The target is a DUF4123 domain-containing protein from Enterobacterales.

Target sequence: MSFYQQLEKAGLPTRNSRTHLYVLTETSAEKHLLARLEFHEVVHYPLWHLDTQAGLEPYTPWLCVPEPDSDFDLWLGKTFETMPMIVIFTRMPPDAVQRHLRHFSKYVEGSRRFILRLGTPSALQLYIASIAHSPSAVSRFFADGEIEEMYFHDPLASLSRRVQPLFEQQRDEEAECDGCLIWLDLPVGQEA

Starting minibinder sequence: DDGRVYLLLPVRKKGTDEWRIVPVEDIATGADEDFTEEALIEDGPNYSPDQVRRFLASSLEKYRRIKDALREIFEGGDDDD

The predicted pose of the binder on its target:
Amino acid sequence: MSFYQQLEKAGLPTRNSRTHLYVLTETSAEKHLLARLEFHEVVHYPLWHLDTQAGLEPYTPWLCVPEPDSDFDLWLGKTFETMPMIVIFTRMPPDAVQRHLRHFSKYVEGSRRFILRLGTPSALQLYIASIAHSPSAVSRFFADGEIEEMYFHDPLASLSRRVQPLFEQQRDEEAECDGCLIWLDLPVGQEA
Amino acid sequence: DDGRVYLLLPVRKKGTDEWRIVPVEDIATGADEDFTEEALIEDGPNYSPDQVRRFLASSLEKYRRIKDALREIFEGGDDDD
């Protein structure tokens, strides 16, 4: 089953013509990732600047643009049961998403400096949970709703969750809300 | 150690709605008095205690391998302007 077919079966919005689907992950999540991206000629963007630093490629988050029904789509489908990733649903083009997410990679609090692991589903979903009660922080992170949804997938952590921002104009008929966020758990891919 | 760059971990103080950003190392080593690995279990509905321990151990190992590179990442790249 392809990656796109698995997401569609889980109820994710893979068939919206106005919404793009991107994958955010790291080479530490799957050692063959970069080779596959290059071999299948998949559009991909690093979230860290790599042109002046050797050895950072295993650690940087990569934003990838998988095509439906491609050989890469099939490969992702085979790795989905073991590969942690974030799936981003957005109206923005991928280079705009890259620039947007880069704003959230560095954080300063007092004298301490931090890097947020944007390509690590467990770390990123905790960060998003931490801003749930700040409408301005949620609006900034989700680009005023231009990022419509994120899906967090980590089979080793049994993590399978969708999140959407909740803005005052949006109607919420059946969803569970936490401040300015709507969460929905999904069935994790079965391994046995 | 002044000048360090840490891996960011958001945790919630047990029994409150207060979120804090802490270094993953402080949680993984048990150095933080107010925030423990139990906060990750409580706020991560898909985490078991064993999964949290593996996540923290993996994060600590990665941090120790890349901490100098984290400094370069934080200070490098184009200006954010």

Every structure and outcome here comes from computation, not from measurement.

Is mutating the binder's glycine 44 to methionine and arginine 65 to alanine predicted to weaken its interaction with the target?

Result: No, the predicted interaction tightens. Loop residue Gly44 has no stable partner, whereas Met44 lies against target Ser122 and Leu126. In the binder's third helix, Ala65 still touches target Tyr59 but gives up arginine's hydrogen bond to it. Added nonpolar contact may explain the gain, though neither mutation is tested alone. This mutant becomes the current lead.

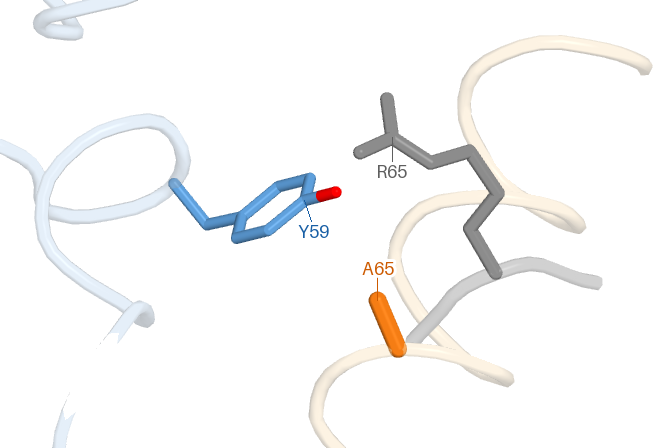
Arginine 65 to alanine beside target Tyr59, with the old side chain gray, the new one orange and the target blue. These views use one predicted model apiece and draw its polar contacts as dashes; the text follows the consensus of the predictions, so the two can differ.

Does the mutant with methionine 44 to valine and glutamate 75 to serine gain or lose predicted affinity?

Result: It loses a great deal of predicted affinity. The shorter Val44 reaches target Leu126 but no longer Ser122, and nearby binder residues Asn46 and Tyr47 lose hydrogen bonds. Ser75, at the end of the third helix, cannot keep glutamate's salt bridge to target Arg113. A less well seated loop around position 44 is one plausible cause.

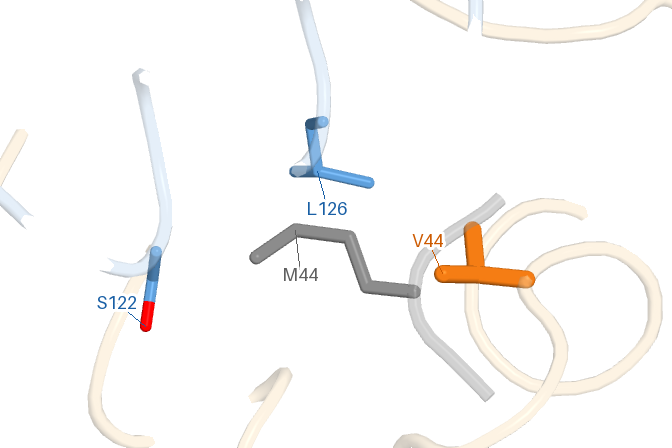
Methionine 44 to valine, with target Ser122 and Leu126.

Does changing aspartate 1 to serine and valine 5 to glutamine reduce the binder's predicted affinity?

Result: Yes, predicted affinity seems to decrease. Position 1 contributes little contact in either form. Val5, just before the binder's first strand, rests against target Arg113 and Phe114, while Gln5 keeps only Arg113. A polar amide probably suits that aromatic neighbor less well than valine does.

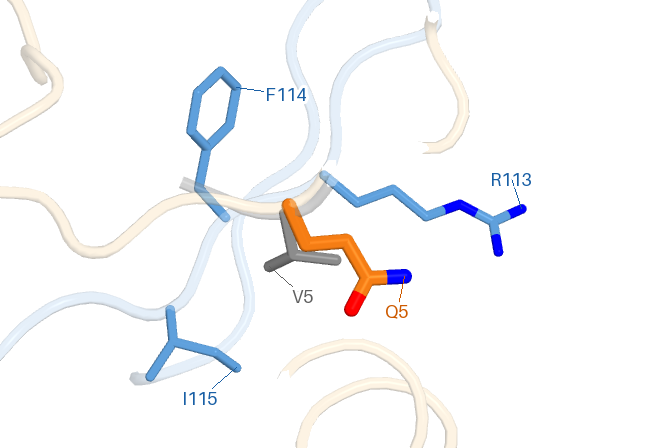
Valine 5 to glutamine, with target Arg113, Phe114 and Ile115.

Is phenylalanine 55 to glutamate, with aspartate 78 to glutamate, a gain, a loss or neutral for predicted binding?

Result: A large predicted loss. Phe55, in the third helix, covers target Ser122 and Ala123. Glu55 offers a hydrogen bond to Ser122 instead, which may be poor compensation for putting a charge where a ring sits. In the binder's tail, Glu78 drops the salt bridge to target Lys106, so both mutations could contribute.

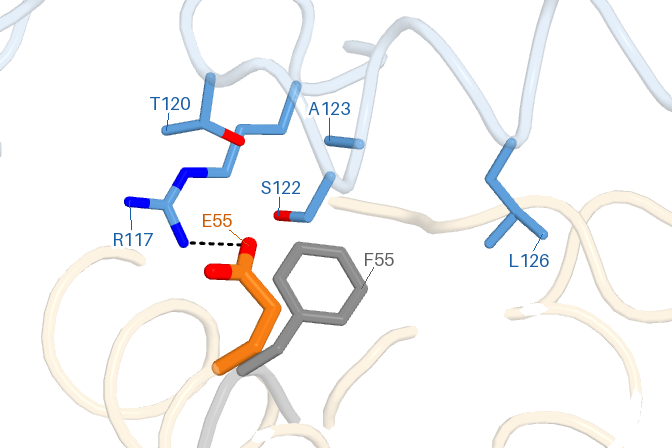
Phenylalanine 55 to glutamate, with target Arg117, Ser122 and Ala123.

Would tyrosine 47 to valine, with isoleucine 66 to glutamine, be expected to mature affinity?

Result: No, predicted affinity erodes sharply. From its loop, Tyr47 touches target Ser122, Ala157 and Leu159 and hydrogen-bonds to Gln125, Asp154 and the Ser122 backbone. Val47 reaches only Ala157. In the third helix, Gln66 keeps target Tyr59 but loses isoleucine's contact with Trp48. Thinner nonpolar packing at either site could be responsible.

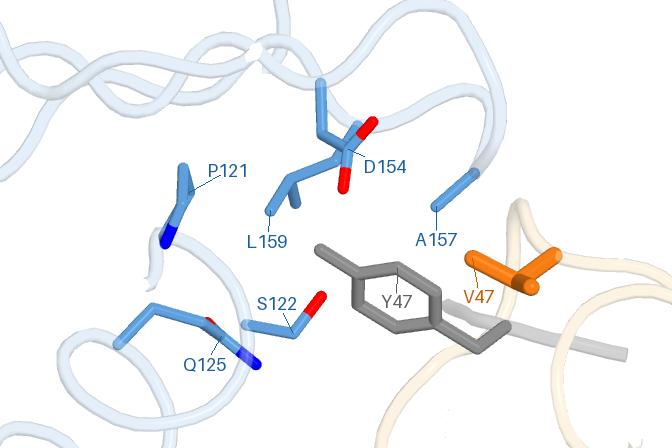
Tyrosine 47 to valine, with target Ser122, Gln125, Asp154 and Ala157.

Would aspartate 43 to serine and glutamate 75 to asparagine strengthen the binder's modelled grip?

Result: Yes, modelled binding strengthens. Position 43, in the second helix, only grazes target Leu126 before and after, and Asn75 gives up the salt bridge to target Arg113. Binder Leu8 gains a backbone hydrogen bond with target Arg117, but the mutated residues' own contacts do not explain the improvement. Since the salt bridge appears dispensable, Val44 becomes the likelier cause of the second mutant's loss. Both new mutations pass into the current lead.

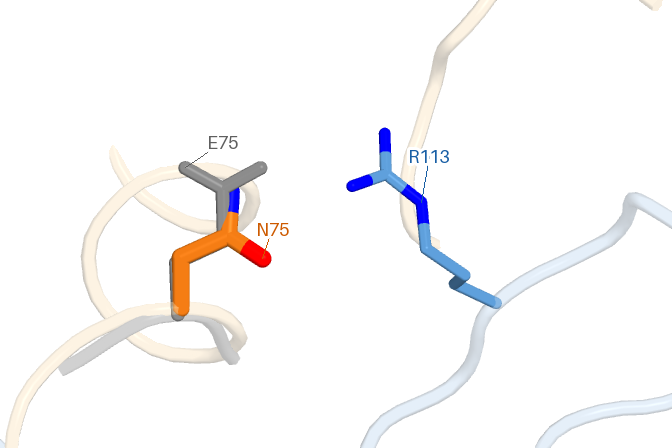
Glutamate 75 to asparagine, with target Arg113.

Do leucine 8 to alanine and lysine 62 to tyrosine weaken the predicted interaction?

Result: No, the predicted interaction tightens. Lys62, in the third helix, forms a salt bridge with target Glu26 but sits near the positive Arg117. Tyr62 hydrogen-bonds to Glu26 and stays against target Trp48, Tyr59 and Arg117 without that repulsion. In the first strand, Ala8 loses target Leu116 and the backbone bond to Arg117, while binder Ile21 and Pro23 settle onto target Phe114. Either charge relief or repacking may help, and this mutant becomes the current lead.

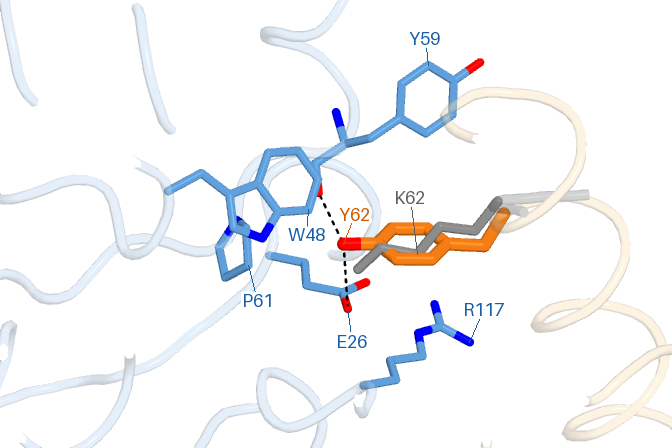
Lysine 62 to tyrosine, with target Glu26, Trp48, Tyr59 and Arg117.

Does the mutant with asparagine 46 to aspartate and tyrosine 62 to methionine gain or lose predicted affinity?

Result: Neither; predicted affinity is about the same. Loop residue Asp46 turns a hydrogen bond with target Arg161 into a salt bridge. Met62 stays against target Tyr59 and Arg117 but lets go of Glu26 and Trp48. The effects may cancel, or both may be small. The current lead stands.

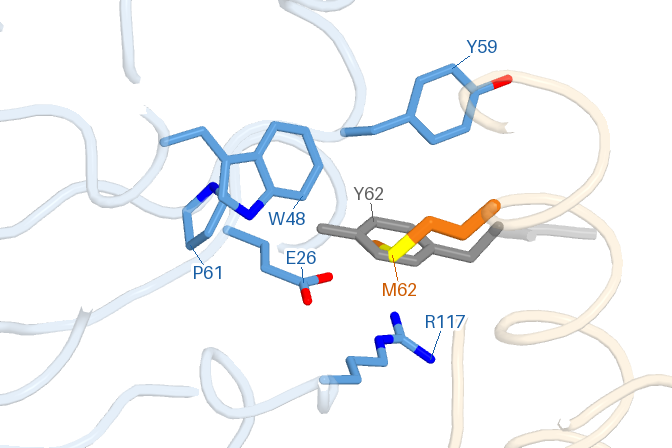
Tyrosine 62 to methionine, with target Glu26, Trp48, Tyr59 and Arg117.

Does changing leucine 9 to lysine and phenylalanine 74 to glutamine reduce computed affinity?

Result: No, computed affinity seems steady. Lys9, in the first strand, still meets target Leu126, presumably through its hydrocarbon stem. Late in the third helix, Gln74 covers less of the target than phenylalanine but keeps Arg113, Ile115 and the backbone hydrogen bond to Lys106, which may be enough. Neither mutation is kept.

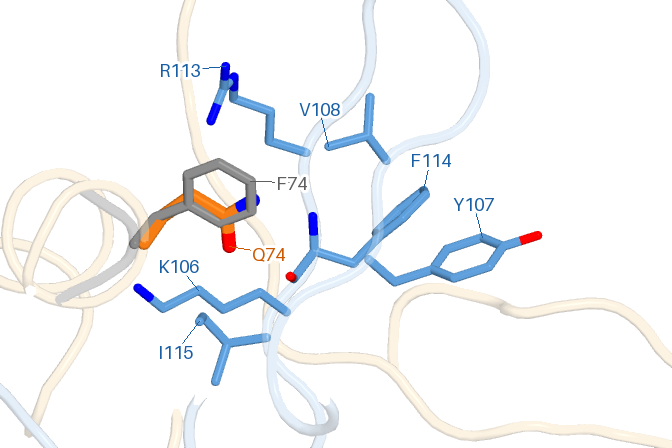
Phenylalanine 74 to glutamine, with target Lys106, Val108, Arg113 and Ile115.

Should tyrosine 62 to arginine, with glutamate 72 to lysine, be labelled a predicted gain, loss or neutral change?

Result: Neutral for predicted binding. Arg62 forms a salt bridge with target Glu26, but loses Trp48 and returns a positive charge to the vicinity of Arg117. Further along the helix, Lys72 replaces repulsion from target Asp51 with a salt bridge, while giving up glutamate's hydrogen bonds to the Asp51 and Thr52 backbone. These trades may balance, and the current lead stays.

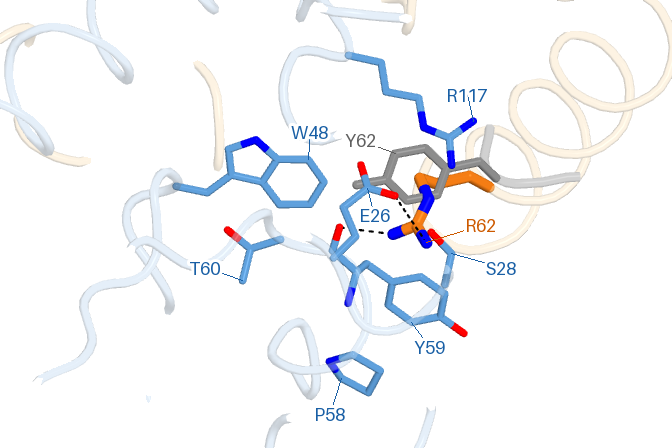
Tyrosine 62 to arginine, with target Glu26, Trp48, Tyr59 and Arg117.

Would arginine 4 to glutamate and serine 59 to glutamine count as affinity-maturing in the predictions?

Result: No, predicted affinity stays flat. Binder position 4 only brushes target Arg113, which may be why reversing its charge achieves little. In the third helix, Gln59 loses serine's hydrogen bond to target Arg117 at no evident cost. The pair is set aside.

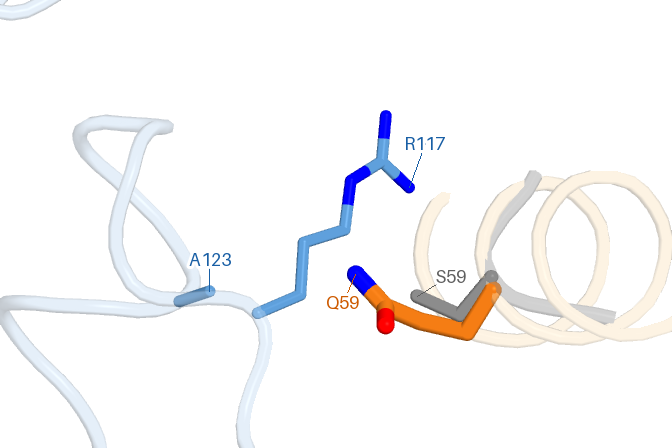
Serine 59 to glutamine, with target Arg117 and Ala123.

Would isoleucine 21 to proline and serine 58 to aspartate strengthen the predicted grip on the target?

Result: No, predicted binding stays roughly where it is. In the second strand, Pro21 retains target Tyr107 and Phe114 but loses Leu116, while its neighbor Arg20 gains a salt bridge to target Glu109. In the third helix, Asp58 converts a hydrogen bond with target Arg117 into a salt bridge. Ion pairs often yield little because their charges must shed water, which may apply here. The current lead is unchanged.

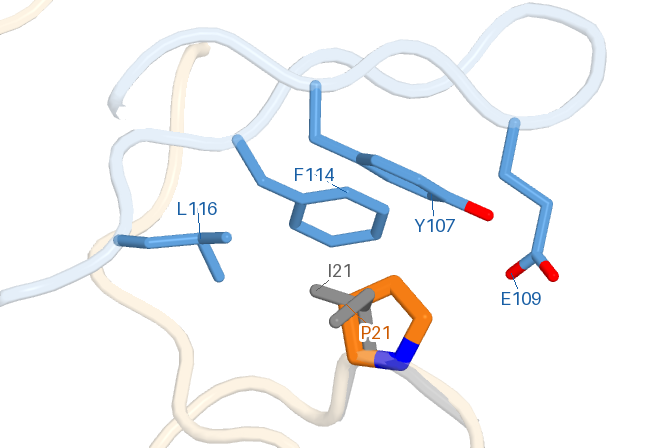
Isoleucine 21 to proline, with target Tyr107, Glu109, Phe114 and Leu116.

Do glycine 3 to serine and tyrosine 47 to methionine weaken the modelled interaction?

Result: No, the modelled interaction is essentially unaffected. Met47 keeps only target Ser122, losing tyrosine's hydrogen bonds to Gln125 and Asp154. Meanwhile, the backbone of binder Ser3 bonds to target Arg113, and binder Asp26 and Gln51 gain polar contacts. These may compensate, or tyrosine's bonds may matter less than they appear to. Neither mutation carries forward.

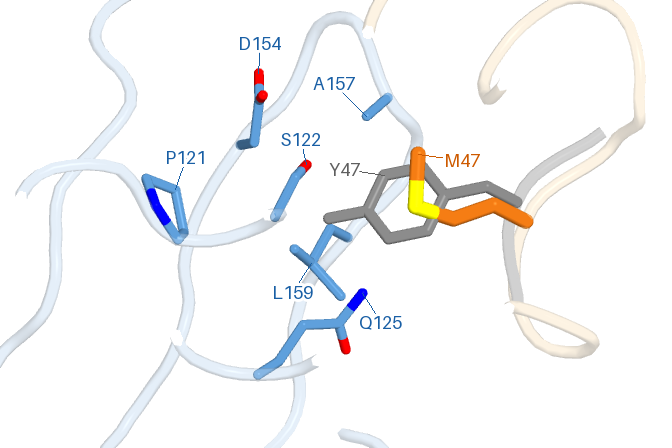
Tyrosine 47 to methionine, with target Ser122, Gln125, Asp154 and Ala157.

Does combining isoleucine 21 to proline with tyrosine 62 to methionine gain or lose predicted affinity?

Result: Neither; predicted affinity hardly moves. Pro21 again gives up target Leu116 as binder Arg20 pairs with target Glu109. Met62 lacks tyrosine's hydrogen bonds but nestles against target Trp48, Tyr59 and Arg117, suggesting that filling this space is sufficient. The current lead remains.

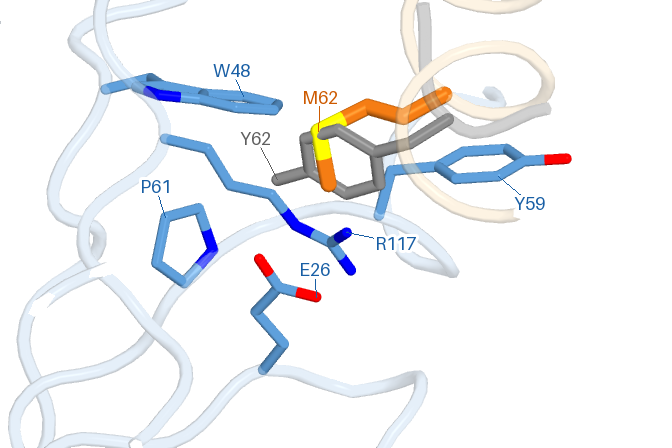
Tyrosine 62 to methionine, among target Glu26, Trp48, Tyr59, Pro61 and Arg117.

Does changing phenylalanine 55 to proline and leucine 70 to glutamate reduce predicted affinity?

Result: Yes, predicted affinity seems to decrease. Pro55 makes only glancing contact where phenylalanine covers target Ser122 and Ala123, and proline may also distort the third helix. Glu70, in the same helix, largely loses leucine's contact with target Ile115, a poor partner for a charge. Either mutation could account for the drop.

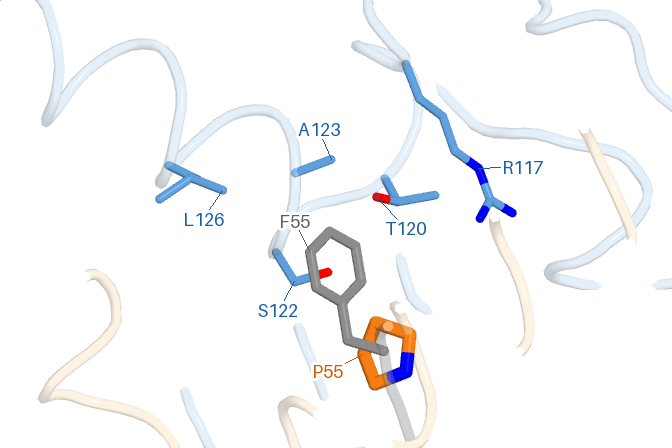
Phenylalanine 55 to proline, with target Arg117, Ser122 and Ala123.

Is isoleucine 21 to proline, with phenylalanine 74 to tryptophan, a gain, a loss or neutral for computed binding?

Result: Neutral, as computed. Pro21 behaves as before. Trp74 keeps phenylalanine's contacts and adds target Tyr107, but binder Gly76 loses its backbone hydrogen bond to target Lys106. The larger ring seems to bring no net benefit, and the mutant is not kept.

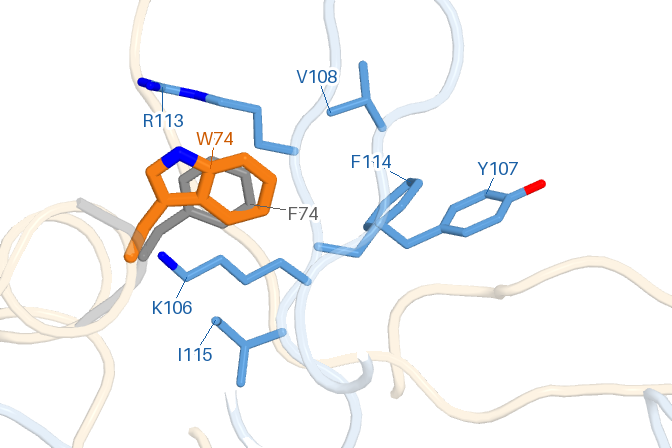
Phenylalanine 74 to tryptophan, with target Lys106, Tyr107, Arg113 and Ile115.

The best design overall carries leucine 8 to alanine, aspartate 43 to serine, glycine 44 to methionine, lysine 62 to tyrosine, arginine 65 to alanine and glutamate 75 to asparagine. It is predicted to bind far better than the start, and its interface is modelled with confidence.

Final sequence: DDGRVYLALPVRKKGTDEWRIVPVEDIATGADEDFTEEALIESMPNYSPDQVRRFLASSLEYYRAIKDALREIFNGGDDDD

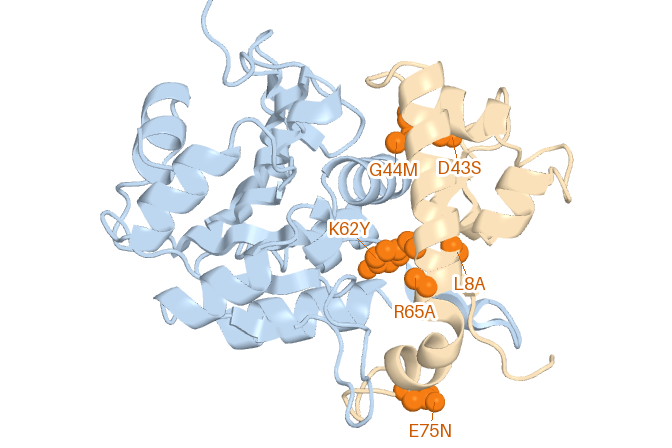
The whole final complex, with the target pale blue, the binder pale orange and the side chains that differ from the start as orange spheres.

The predictions favor a binder that pairs its first strand with the backbone of target Arg113 and Ile115 and surrounds that pairing with nonpolar contact. Because the mutations come in pairs, individual preferences are inferences. They point to a hydrophobic residue at binder position 5 against target Phe114, a long nonpolar one at 44 spanning target Ser122 and Leu126, and a ring at 55 over target Ser122 and Ala123. Aliphatic residues at 66 and 70 suit target Trp48 and Ile115, respectively.

Binder position 47 appears to want enough length to reach target Ser122, as tyrosine and methionine have. Position 62 accepts tyrosine, methionine or arginine against target Tyr59, and position 74 accepts phenylalanine, tryptophan or glutamine. The predictions disfavor mutants with valine at 44 or 47, proline at 55, or polar replacements at 5, 55, 66 and 70. They give little reward for extra salt bridges, and favor keeping the nonpolar contacts intact.